The starting design was an antibody Fv, with heavy (HC) and light (LC) variable domains, facing the GST C-terminal domain of valine–tRNA ligase from Takifugu rubripes.

Target: NAKQQSQVWQWLSFADNELTPVSCAVVFPLMGMTGLDKKIQQNSRVELMRVLKVLDQALEPRTFLVGESITLADMAVAMAVLLPFKYVLEPSDRNVLMNVTRWFTTCINQPEFLKVLGKISLCEKMVPV

Starting design: VH: QVQLVQSGAEVKKPGSSVKVSCKASGGSLFPDAISWVRQAPGQGLEWMGSIFAFMRVANYAQKFQGRVTITADESTSTAYMELSSLRSEDTAVYYCARHDQYGYPHWGQGTLVTVSS VL: DIQMTQSPSSVSASVGDRVTITCRASQGVDKLLNWYQQKPGKAPKLLIYASSSLVSGVPSRFSGSGSGTDFTLTISSLQPEDFATYYCQQNYDLHTFGQGTKVEIK

Computed backbone of the complex, before any changes:
Amino acid sequence: NAKQQSQVWQWLSFADNELTPVSCAVVFPLMGMTGLDKKIQQNSRVELMRVLKVLDQALEPRTFLVGESITLADMAVAMAVLLPFKYVLEPSDRNVLMNVTRWFTTCINQPEFLKVLGKISLCEKMVPV
Amino acid sequence: QVQLVQSGAEVKKPGSSVKVSCKASGGSLFPDAISWVRQAPGQGLEWMGSIFAFMRVANYAQKFQGRVTITADESTSTAYMELSSLRSEDTAVYYCARHDQYGYPHWGQGTLVTVSS
Amino acid sequence: DIQMTQSPSSVSASVGDRVTITCRASQGVDKLLNWYQQKPGKAPKLLIYASSSLVSGVPSRFSGSGSGTDFTLTISSLQPEDFATYYCQQNYDLHTFGQGTKVEIK
């Protein structure tokens, strides 16, 4: 309905404008795509966690972001956090982001995600910096 | 498991361009980066650039900036490297490699590009 | 760009010898340094990442150490299959390989 379509659009904007930029700012230096500055890396890591905690709170009462089934919102947001889950978020980080971790794991185990991504291994230990 | 299969060898004239493909077989280019590394005969490895296909972000070594373009087509799980204004010094084997947090664990078989008159 | 300089350029050694290869970065790269092995006609193979972390399936005779600008790859007891060229690679700012060290077995 119109309310749910508006919510999907809001989540797409969140993924593109809030989450993807901070995910890249943290991950690209670790992969050698950009130069590594330890102060900037730490500040970016703090911002990533802040944005993820907002997402975690939103997911506390829910299985999916909009309504009762998977939507484009879940797909877009899951893709925006994929790199952090693969390369940055160790078990201790995931333990304080329990709702987003459960939701992400649910999403990546859906048939459509498995077809595109295959099995995803979550970060056990971030590359030391 | 996942194999990177590159296009075949090419012979090119100076001043022309070459486009080498790298297809992920048995998996996806998602979500890791693809890097391109070349090796001239008897020489060492030289990084050219990388792309995160998922994020549509590419970065290039300064030496190749302006001559190299790296792209990807997620629908075909294929990455491409195009090198323009070829010279004899560009004769090399060109490798694609899957780049994760641990370096380059998976490499294509290499594509020989020969630049001669 | 960060330059990586390997030493020596080549080494000739006998089976059982300890072989040490060094890699120096032109500026600090923290521990973001990998080692690769390449045999003639083959693509490189990742041996060690993050300076000292051994890739699964790589023999324990290979080890790495270092941080900042100076790094070392050690083969504790050289085997016939270790004939190859070895490369270091930094991932700190872009990706730069050393020029290579050829290990020949007498």
């Amino acid at each position: 309905n119109a309310k749910q379509q508006s919510q999907v659009w809001q989540w797409l904007s969140f993924a593109d404008n809030e989450l993807t930029p901070v995910s890249c700012a943290v991950v690209f230096p670790l992969m050698g795509m950009t130069g590594l500055d330890k102060k900037i890396q730490q500040n970016s890591r703090v911002e990533l966690m802040r944005v993820l905690k907002v997402l975690d709170q939103a997911l506390e009462p829910r299985t999916f972001l909009v309504g009762e089934s998977i939507t484009l919102a879940d797909m877009a947001v899951a893709m925006a956090v994929l790199l952090p889950f693969k390369y940055v978020l160790e078990p201790s980080d995931r333990n304080v982001l329990m709702n987003v971790t459960r939701w992400f794991t649910t999403c990546i185990n859906q048939p459509e995600f498995l077809k595109v991504l295959g099995k995803i291994s979550l970060c056990e230990k971030m590359v030391p910096v | 498991q996942v194999q990177l299969v590159q296009s075949g060898a090419e012979v090119k004239k100076p001043g022309s361009s070459v486009k080498v493909s790298c297809k992920a077989s048995g998996g996806s280019l998602f979500p890791d980066a693809i890097s391109w590394v070349r090796q001239a005969p008897g020489q060492g490895l030289e990084w050219m650039g990388s792309i995160f296909a998922f994020m549509r972000v590419a970065n290039y070594a300064q030496k190749f900036q302006g001559r190299v373009t790296i792209t990807a087509d997620e629908s075909t799980s294929t990455a491409y490297m195009e090198l323009s204004s070829l010279r004899s010094e560009d004769t090399a084997v060109y490798y694609c490699a899957r780049h994760d947090q641990y370096g380059y664990p998976h490499w294509g078989q290499g594509t020989l590009v020969t630049v001669s008159s | 760009d960060i330059q990586m300089t390997q030493s020596p350029s080549s080494v000739s050694a006998s089976v059982g010898d300890r072989v040490t290869i060094t890699c120096r970065a032109s500026q600090g790269v923290d521990k973001l340094l990998n080692w690769y092995q390449q045999k003639p006609g083959k693509a490189p193979k990742l041996l060690i990442y993050a300076s000292s972390s051994l890739v699964s399936g790589v023999p324990s005779r290979f080890s790495g150490s270092g941080s900042g600008t100076d790094f070392t790859l050690t083969i504790s007891s050289l085997q016939p299959e270790d004939f190859a060229t070895y490369y270091c690679q930094q991932n700190y700012d872009l990706h730069t390989f050393g020029q290579g060290t050829k290990v020949e077995i007498k």

Numbering runs sequentially along each chain, not by an antibody scheme. The structures and binding effects are all computed estimates, which only experiments could confirm.

HC CDR-H1 and CDR-H2 lay across a largely hydrophobic helical face that included target Phe28, Met79, Leu83 and Leu117. LC CDR-L3 followed the target loop from Met31 to Leu36, hydrogen bonding to its backbone. Two salt bridges joined HC Asp32 to target Lys86 and LC Asp30 to target Lys38. Each variant was compared with the parent sequence, the best design up to that point.

## Variant 1: LC p.Leu32Tyr

In CDR-L1, LC Leu32 only grazed target Leu36 and Val127 to Val129. Tyrosine was predicted to be harmless, but without an advantage it was not kept. It packed against target Leu36 and Val127 and hydrogen bonded to the Pro128 backbone, so extra contacts did not guarantee progress.

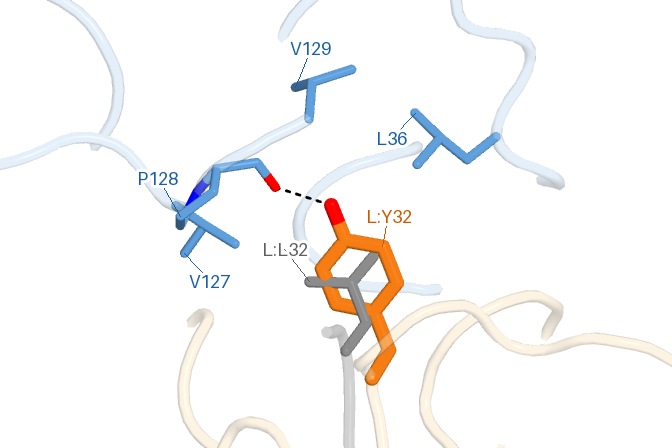
LC p.Leu32Tyr beside target Leu36 and Val127 to Val129, with the old side chain gray, the new one orange and the target's residues blue. Throughout, dashed lines are the polar contacts of just the one model drawn; the discussion ignores those that don't recur across predictions.

## Variant 2: LC p.Tyr92Val

LC Tyr92, in CDR-L3, rested on target Leu36 and hydrogen bonded to its backbone. With valine, predicted binding was about the same, and the parent sequence stood. Valine hardly reached the loop, and LC Asp93 and His95 lost packing too, suggesting that these contacts contributed little.

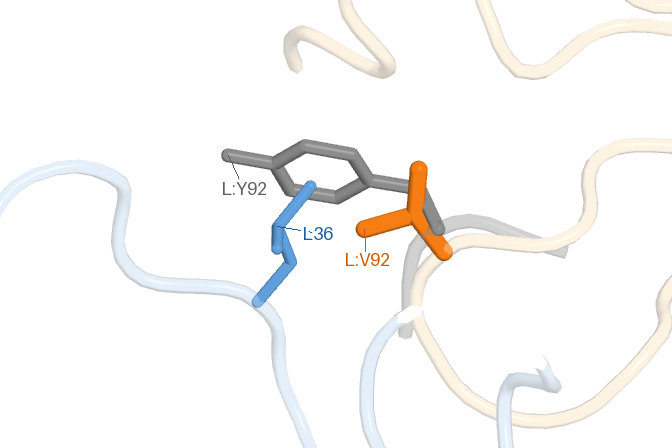
LC p.Tyr92Val beside target Leu36.

## Variant 3: HC p.His99Met

In CDR-H3, HC His99 touched target Met31 and hydrogen bonded to its backbone. The swap was predicted to be helpful and entered the parent sequence. Methionine kept the packing without that bond, while HC Pro31 and Gln101 gained hydrogen bonds to target Lys86 and Lys125, respectively. A flexible, nonpolar side chain probably suited the greasy target methionine better than a polar ring.

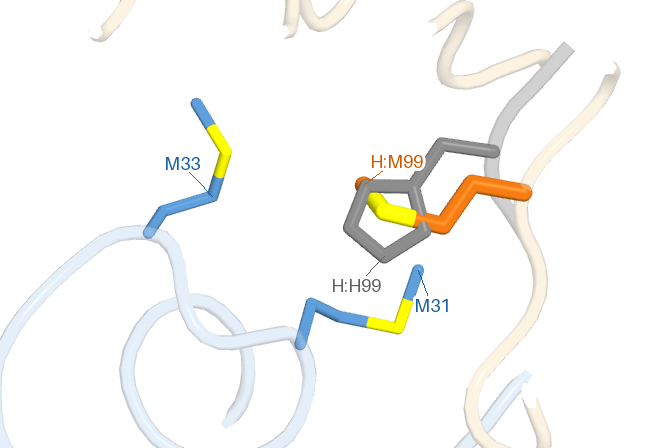
HC p.His99Met near target Met31 and Met33.

## Variant 4: HC p.Pro31Glu

HC Pro31, in CDR-H1, sat against target Leu117 and Ile120, its backbone bonded to Lys86. Predicted binding was weaker with glutamate, which was dropped. Of those contacts, only target Ile120 remained. A charge probably fitted this hydrophobic patch poorly, and proline's rigidity may have helped shape the loop.

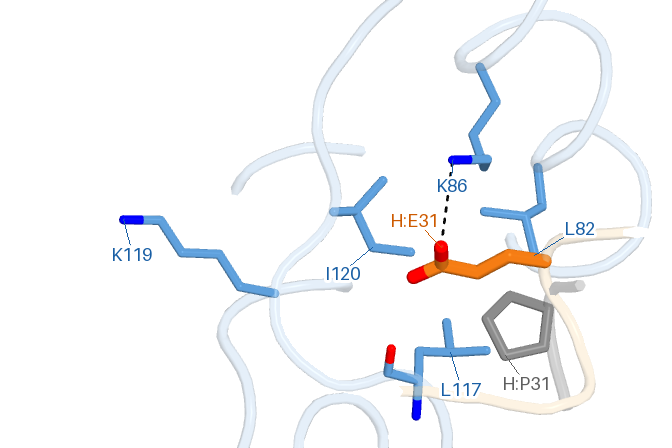
HC p.Pro31Glu among target Leu82, Lys86, Leu117 and Ile120.

## Variant 5: HC p.Asp100Leu

HC Asp100, in CDR-H3, merely brushed target Met31 and Tyr87. Leucine was predicted to be harmful and was discarded. It made no firm contact either, and hydrogen bonds from HC Pro31 to target Lys86 and HC Tyr102 to target Lys125 disappeared. Perhaps a branched hydrophobic residue unsettled the loop.

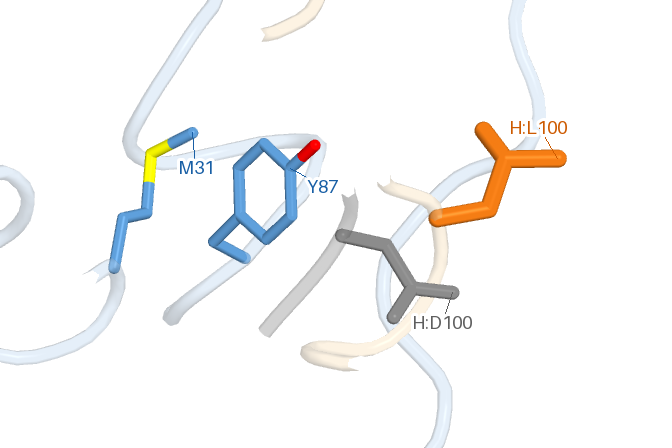
HC p.Asp100Leu near target Met31 and Tyr87.

## Variant 6: HC p.Phe30Gln + LC p.Asp30Asn

HC Phe30, in CDR-H1, lay on target Val116 and Leu117, while LC Asp30, in CDR-L1, paired with target Lys38. Together the swaps weakened predicted binding, and neither was kept. Glutamine only skimmed target Leu117 and Lys119, and asparagine traded the salt bridge for a hydrogen bond to the target Val129 backbone. Either loss could have been responsible.

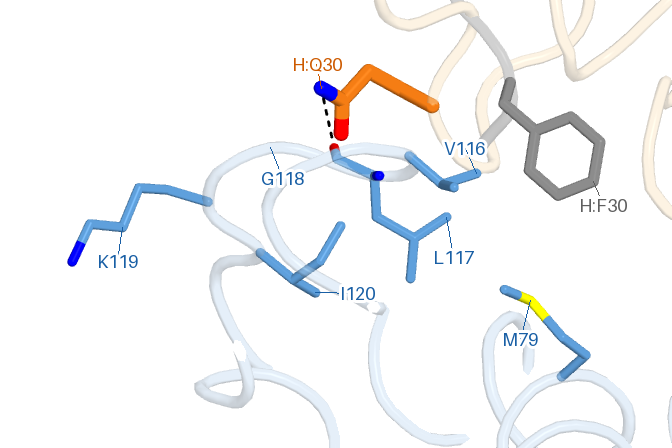
HC p.Phe30Gln near target Met79 and Val116 to Ile120.

## Variant 7: HC p.Asp100Glu + LC p.Tyr92Phe

HC Asp100 lay at the fringe of target Met31 and Tyr87, and LC Tyr92 both packed and hydrogen bonded at target Leu36. This pair was predicted to be harmful and was set aside. Glutamate remained peripheral, and phenylalanine kept only the packing. Valine had shed the same bond harmlessly, so the cost may have lain elsewhere, perhaps in HC Phe52 and Phe54 both leaving target Leu83.

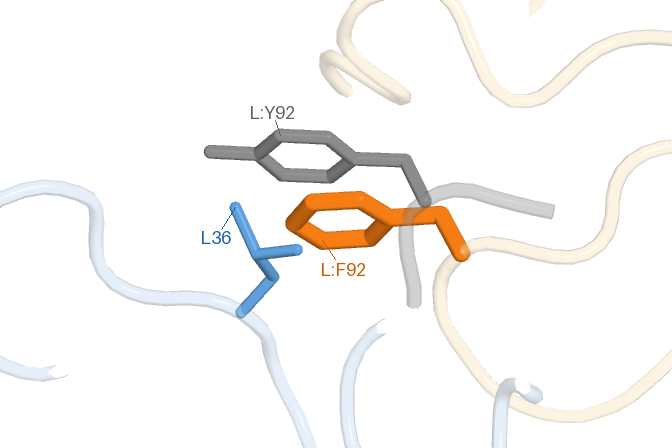
LC p.Tyr92Phe beside target Leu36.

## Variant 8: HC p.Phe30His

Here the HC Phe30 ring, resting on target Val116 and Leu117, was swapped alone. Predicted binding came out weaker, so phenylalanine stayed. Histidine reached the same two residues, which suggests that this patch preferred a nonpolar ring to a polar one. That reading also fits the earlier glutamine variant.

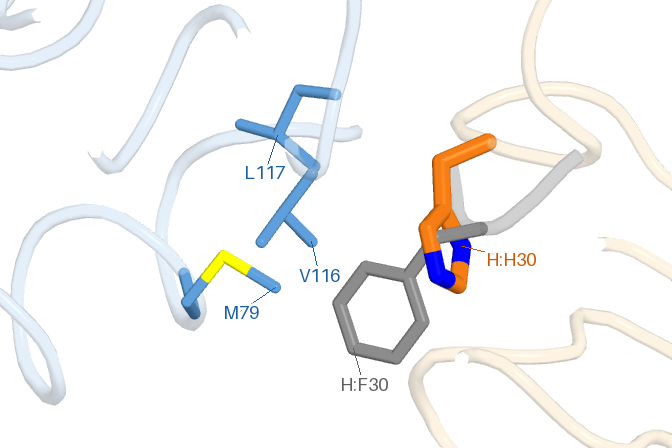
HC p.Phe30His near target Met79, Val116 and Leu117.

## Variant 9: HC p.Ala33Leu

In CDR-H1, the small HC Ala33 scarcely reached target Met31. Leucine gave stronger predicted binding and joined HC Met99 in the parent sequence. It packed against both target Met31 and Met33, and HC Phe30 regained contact with target Met79. The longer side chain probably filled a hydrophobic gap beside the two methionines.

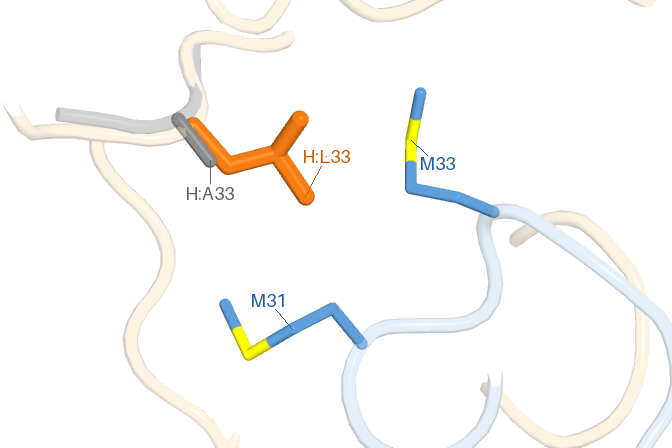
HC p.Ala33Leu beside target Met31 and Met33.

## Variant 10: HC p.Gln101Trp

HC Gln101, in CDR-H3, hydrogen bonded to the backbone of target Tyr87 and Lys125 and packed against Tyr87, Met126 and Val127. Tryptophan was predicted to be harmful and went no further. It touched only target Lys125, and HC Tyr102 lost its bond to that residue. The rigid double ring may have been too bulky to fit where glutamine had.

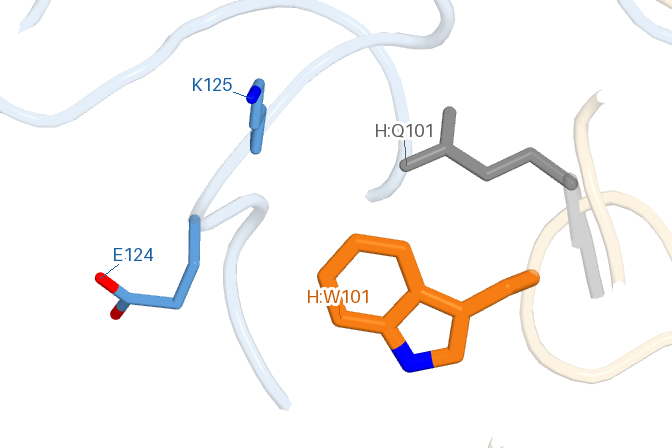
HC p.Gln101Trp near target Glu124 and Lys125, with the old binder laid onto the new pose.

## Variant 11: HC p.Asp100Glu + LC p.Lys31Arg

HC Asp100 was only loosely near target Met31 and Tyr87, and LC Lys31, in CDR-L1, had no lasting contact. Predicted binding was essentially unchanged, as was the parent sequence. Arginine reached target Pro128, while glutamate skirted Tyr87 and Ser121. Elsewhere, new contacts with target Tyr87 may have offset packing lost at Met31, Met79 and Leu83.

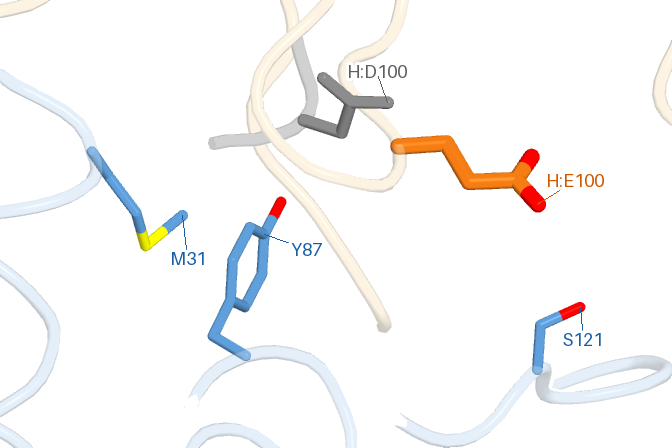
HC p.Asp100Glu near target Met31, Tyr87 and Ser121.

## Variant 12: HC p.Asp100Ser + LC p.Asp93Asn

HC Asp100 still hovered by target Met31 and Tyr87, while LC Asp93, in CDR-L3, lay against target Gly35. The pair was predicted to be helpful, and both were carried forward. Serine just grazed target Met31 and asparagine stayed on Gly35, so contacts do not explain the gain. Removing unpaired charges without adding bulk may have helped, but neither swap can be credited alone.

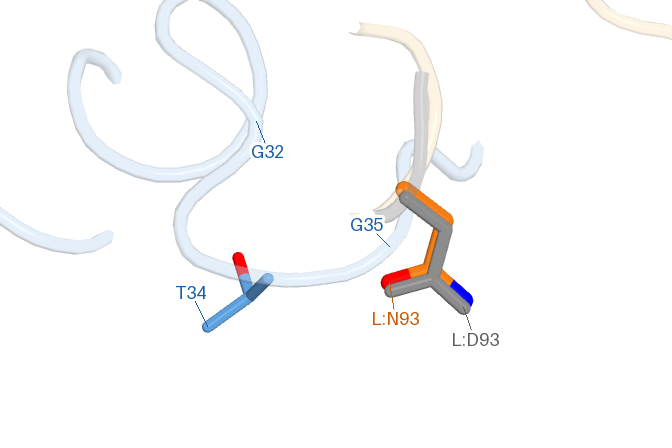
LC p.Asp93Asn near target Gly32, Thr34 and Gly35.

## Variant 13: HC p.Phe52Leu

HC Phe52, in CDR-H2, nestled among target Phe28, Met31, Met33 and Leu83. With leucine, predicted binding was stronger, and the swap was adopted. All four contacts survived, and HC Val57 reached target Met33, although HC Asn59 lost its hydrogen bond there and HC Met55 left target Cys24. A smaller hydrophobic residue may have let this cluster settle more comfortably.

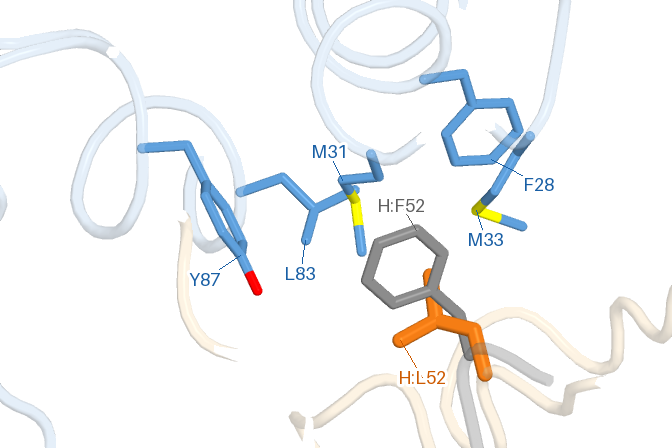
HC p.Phe52Leu among target Phe28, Met31, Met33, Leu83 and Tyr87.

## Variant 14: HC p.Met55Phe

Further along CDR-H2, HC Met55 leaned on target Phe28. Phenylalanine made predicted binding much weaker and was rejected. The ring touched target Cys24, Phe28 and Leu83, but HC Leu52 lost target Leu83, HC Phe30 lost target Val116, and HC Pro31 lost target Ile120. It probably wedged itself in at its neighbours' expense.

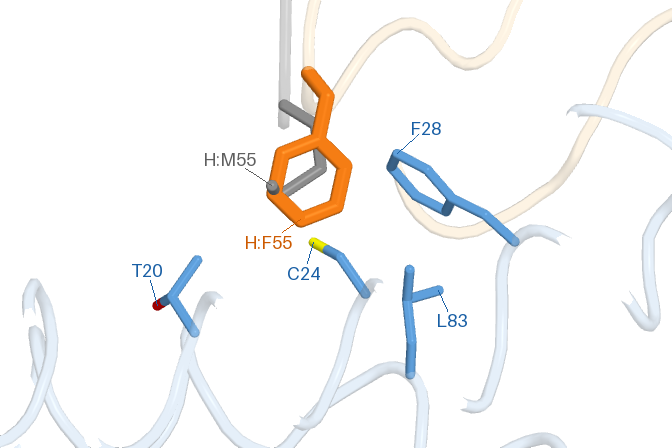
HC p.Met55Phe among target Thr20, Cys24, Phe28 and Leu83.

## Variant 15: HC p.Tyr104Phe

HC Tyr104, in CDR-H3, made no consistent contact with the target. Removing its hydroxyl was predicted to be harmless, though not helpful, and tyrosine remained. Phenylalanine also stayed clear of the target, which probably explains the neutral result despite a few contact shifts elsewhere.

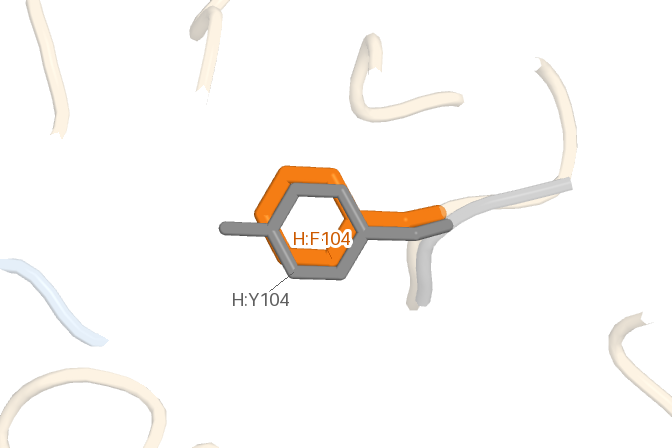
HC p.Tyr104Phe, with no target residue close enough to be drawn.

## Variant 16: HC p.Gln101Lys

In this parent sequence, HC Gln101 only brushed target Tyr87. Lysine left predicted binding about level and was not taken up. It found no stable partner, so glutamine's earlier hydrogen bonds seem not to have been essential. Unlike tryptophan, a flexible polar chain could presumably turn toward solvent.

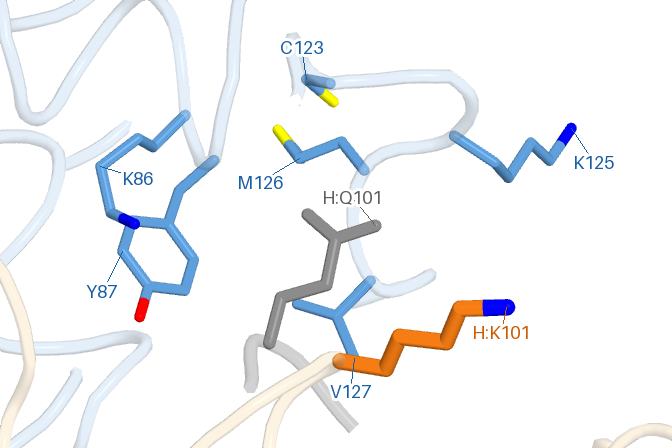
HC p.Gln101Lys near target Lys86, Tyr87 and Lys125 to Val127.

## The resulting design and its target

The best design was variant 13, carrying HC p.Ala33Leu + p.Phe52Leu + p.His99Met + p.Asp100Ser and LC p.Asp93Asn. Its predicted binding was much stronger than the starting design's, and its interface was modelled with confidence.

Final design: VH: QVQLVQSGAEVKKPGSSVKVSCKASGGSLFPDLISWVRQAPGQGLEWMGSILAFMRVANYAQKFQGRVTITADESTSTAYMELSSLRSEDTAVYYCARMSQYGYPHWGQGTLVTVSS VL: DIQMTQSPSSVSASVGDRVTITCRASQGVDKLLNWYQQKPGKAPKLLIYASSSLVSGVPSRFSGSGSGTDFTLTISSLQPEDFATYYCQQNYNLHTFGQGTKVEIK

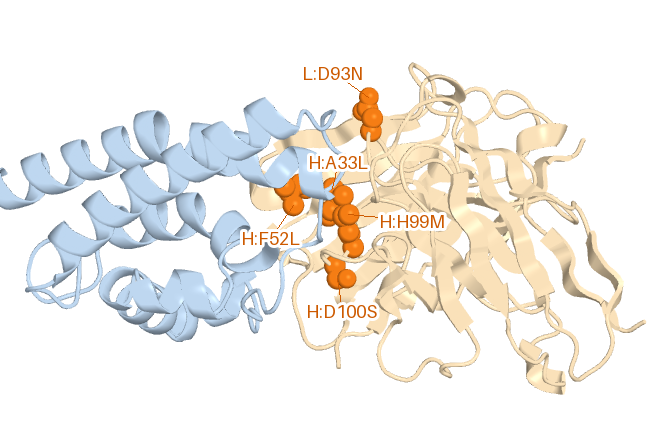
The whole final complex, with the target pale blue, the binder pale orange and the side chains that differ from the start as orange spheres.

Above all, the predictions favored well-fitted aliphatic side chains around target Met31 and Met33: leucine at HC 33 and 52, and methionine at HC 99. On the adjoining helices, they favored phenylalanine at HC 30 against target Val116 and Leu117, proline at HC 31 against target Leu117 and Ile120, and flexible methionine at HC 55 against target Phe28. HC Phe54, never swapped, covered target Met79, Leu82 and Leu83.

The polar framework persisted, with HC Asp32 and LC Asp30 pairing with target Lys86 and Lys38, and CDR-L3 bonding to the target backbone at Met31, Gly32 and Leu36. Neither salt bridge was tested alone. Neutral polar residues at HC 100 and LC 93 were favored as a pair.

The predictions argued against histidine at HC 30, glutamate at HC 31, leucine at HC 100, tryptophan at HC 101 and especially phenylalanine at HC 55. They favored hydrophobic side chains sized to the available space over simply making more contacts.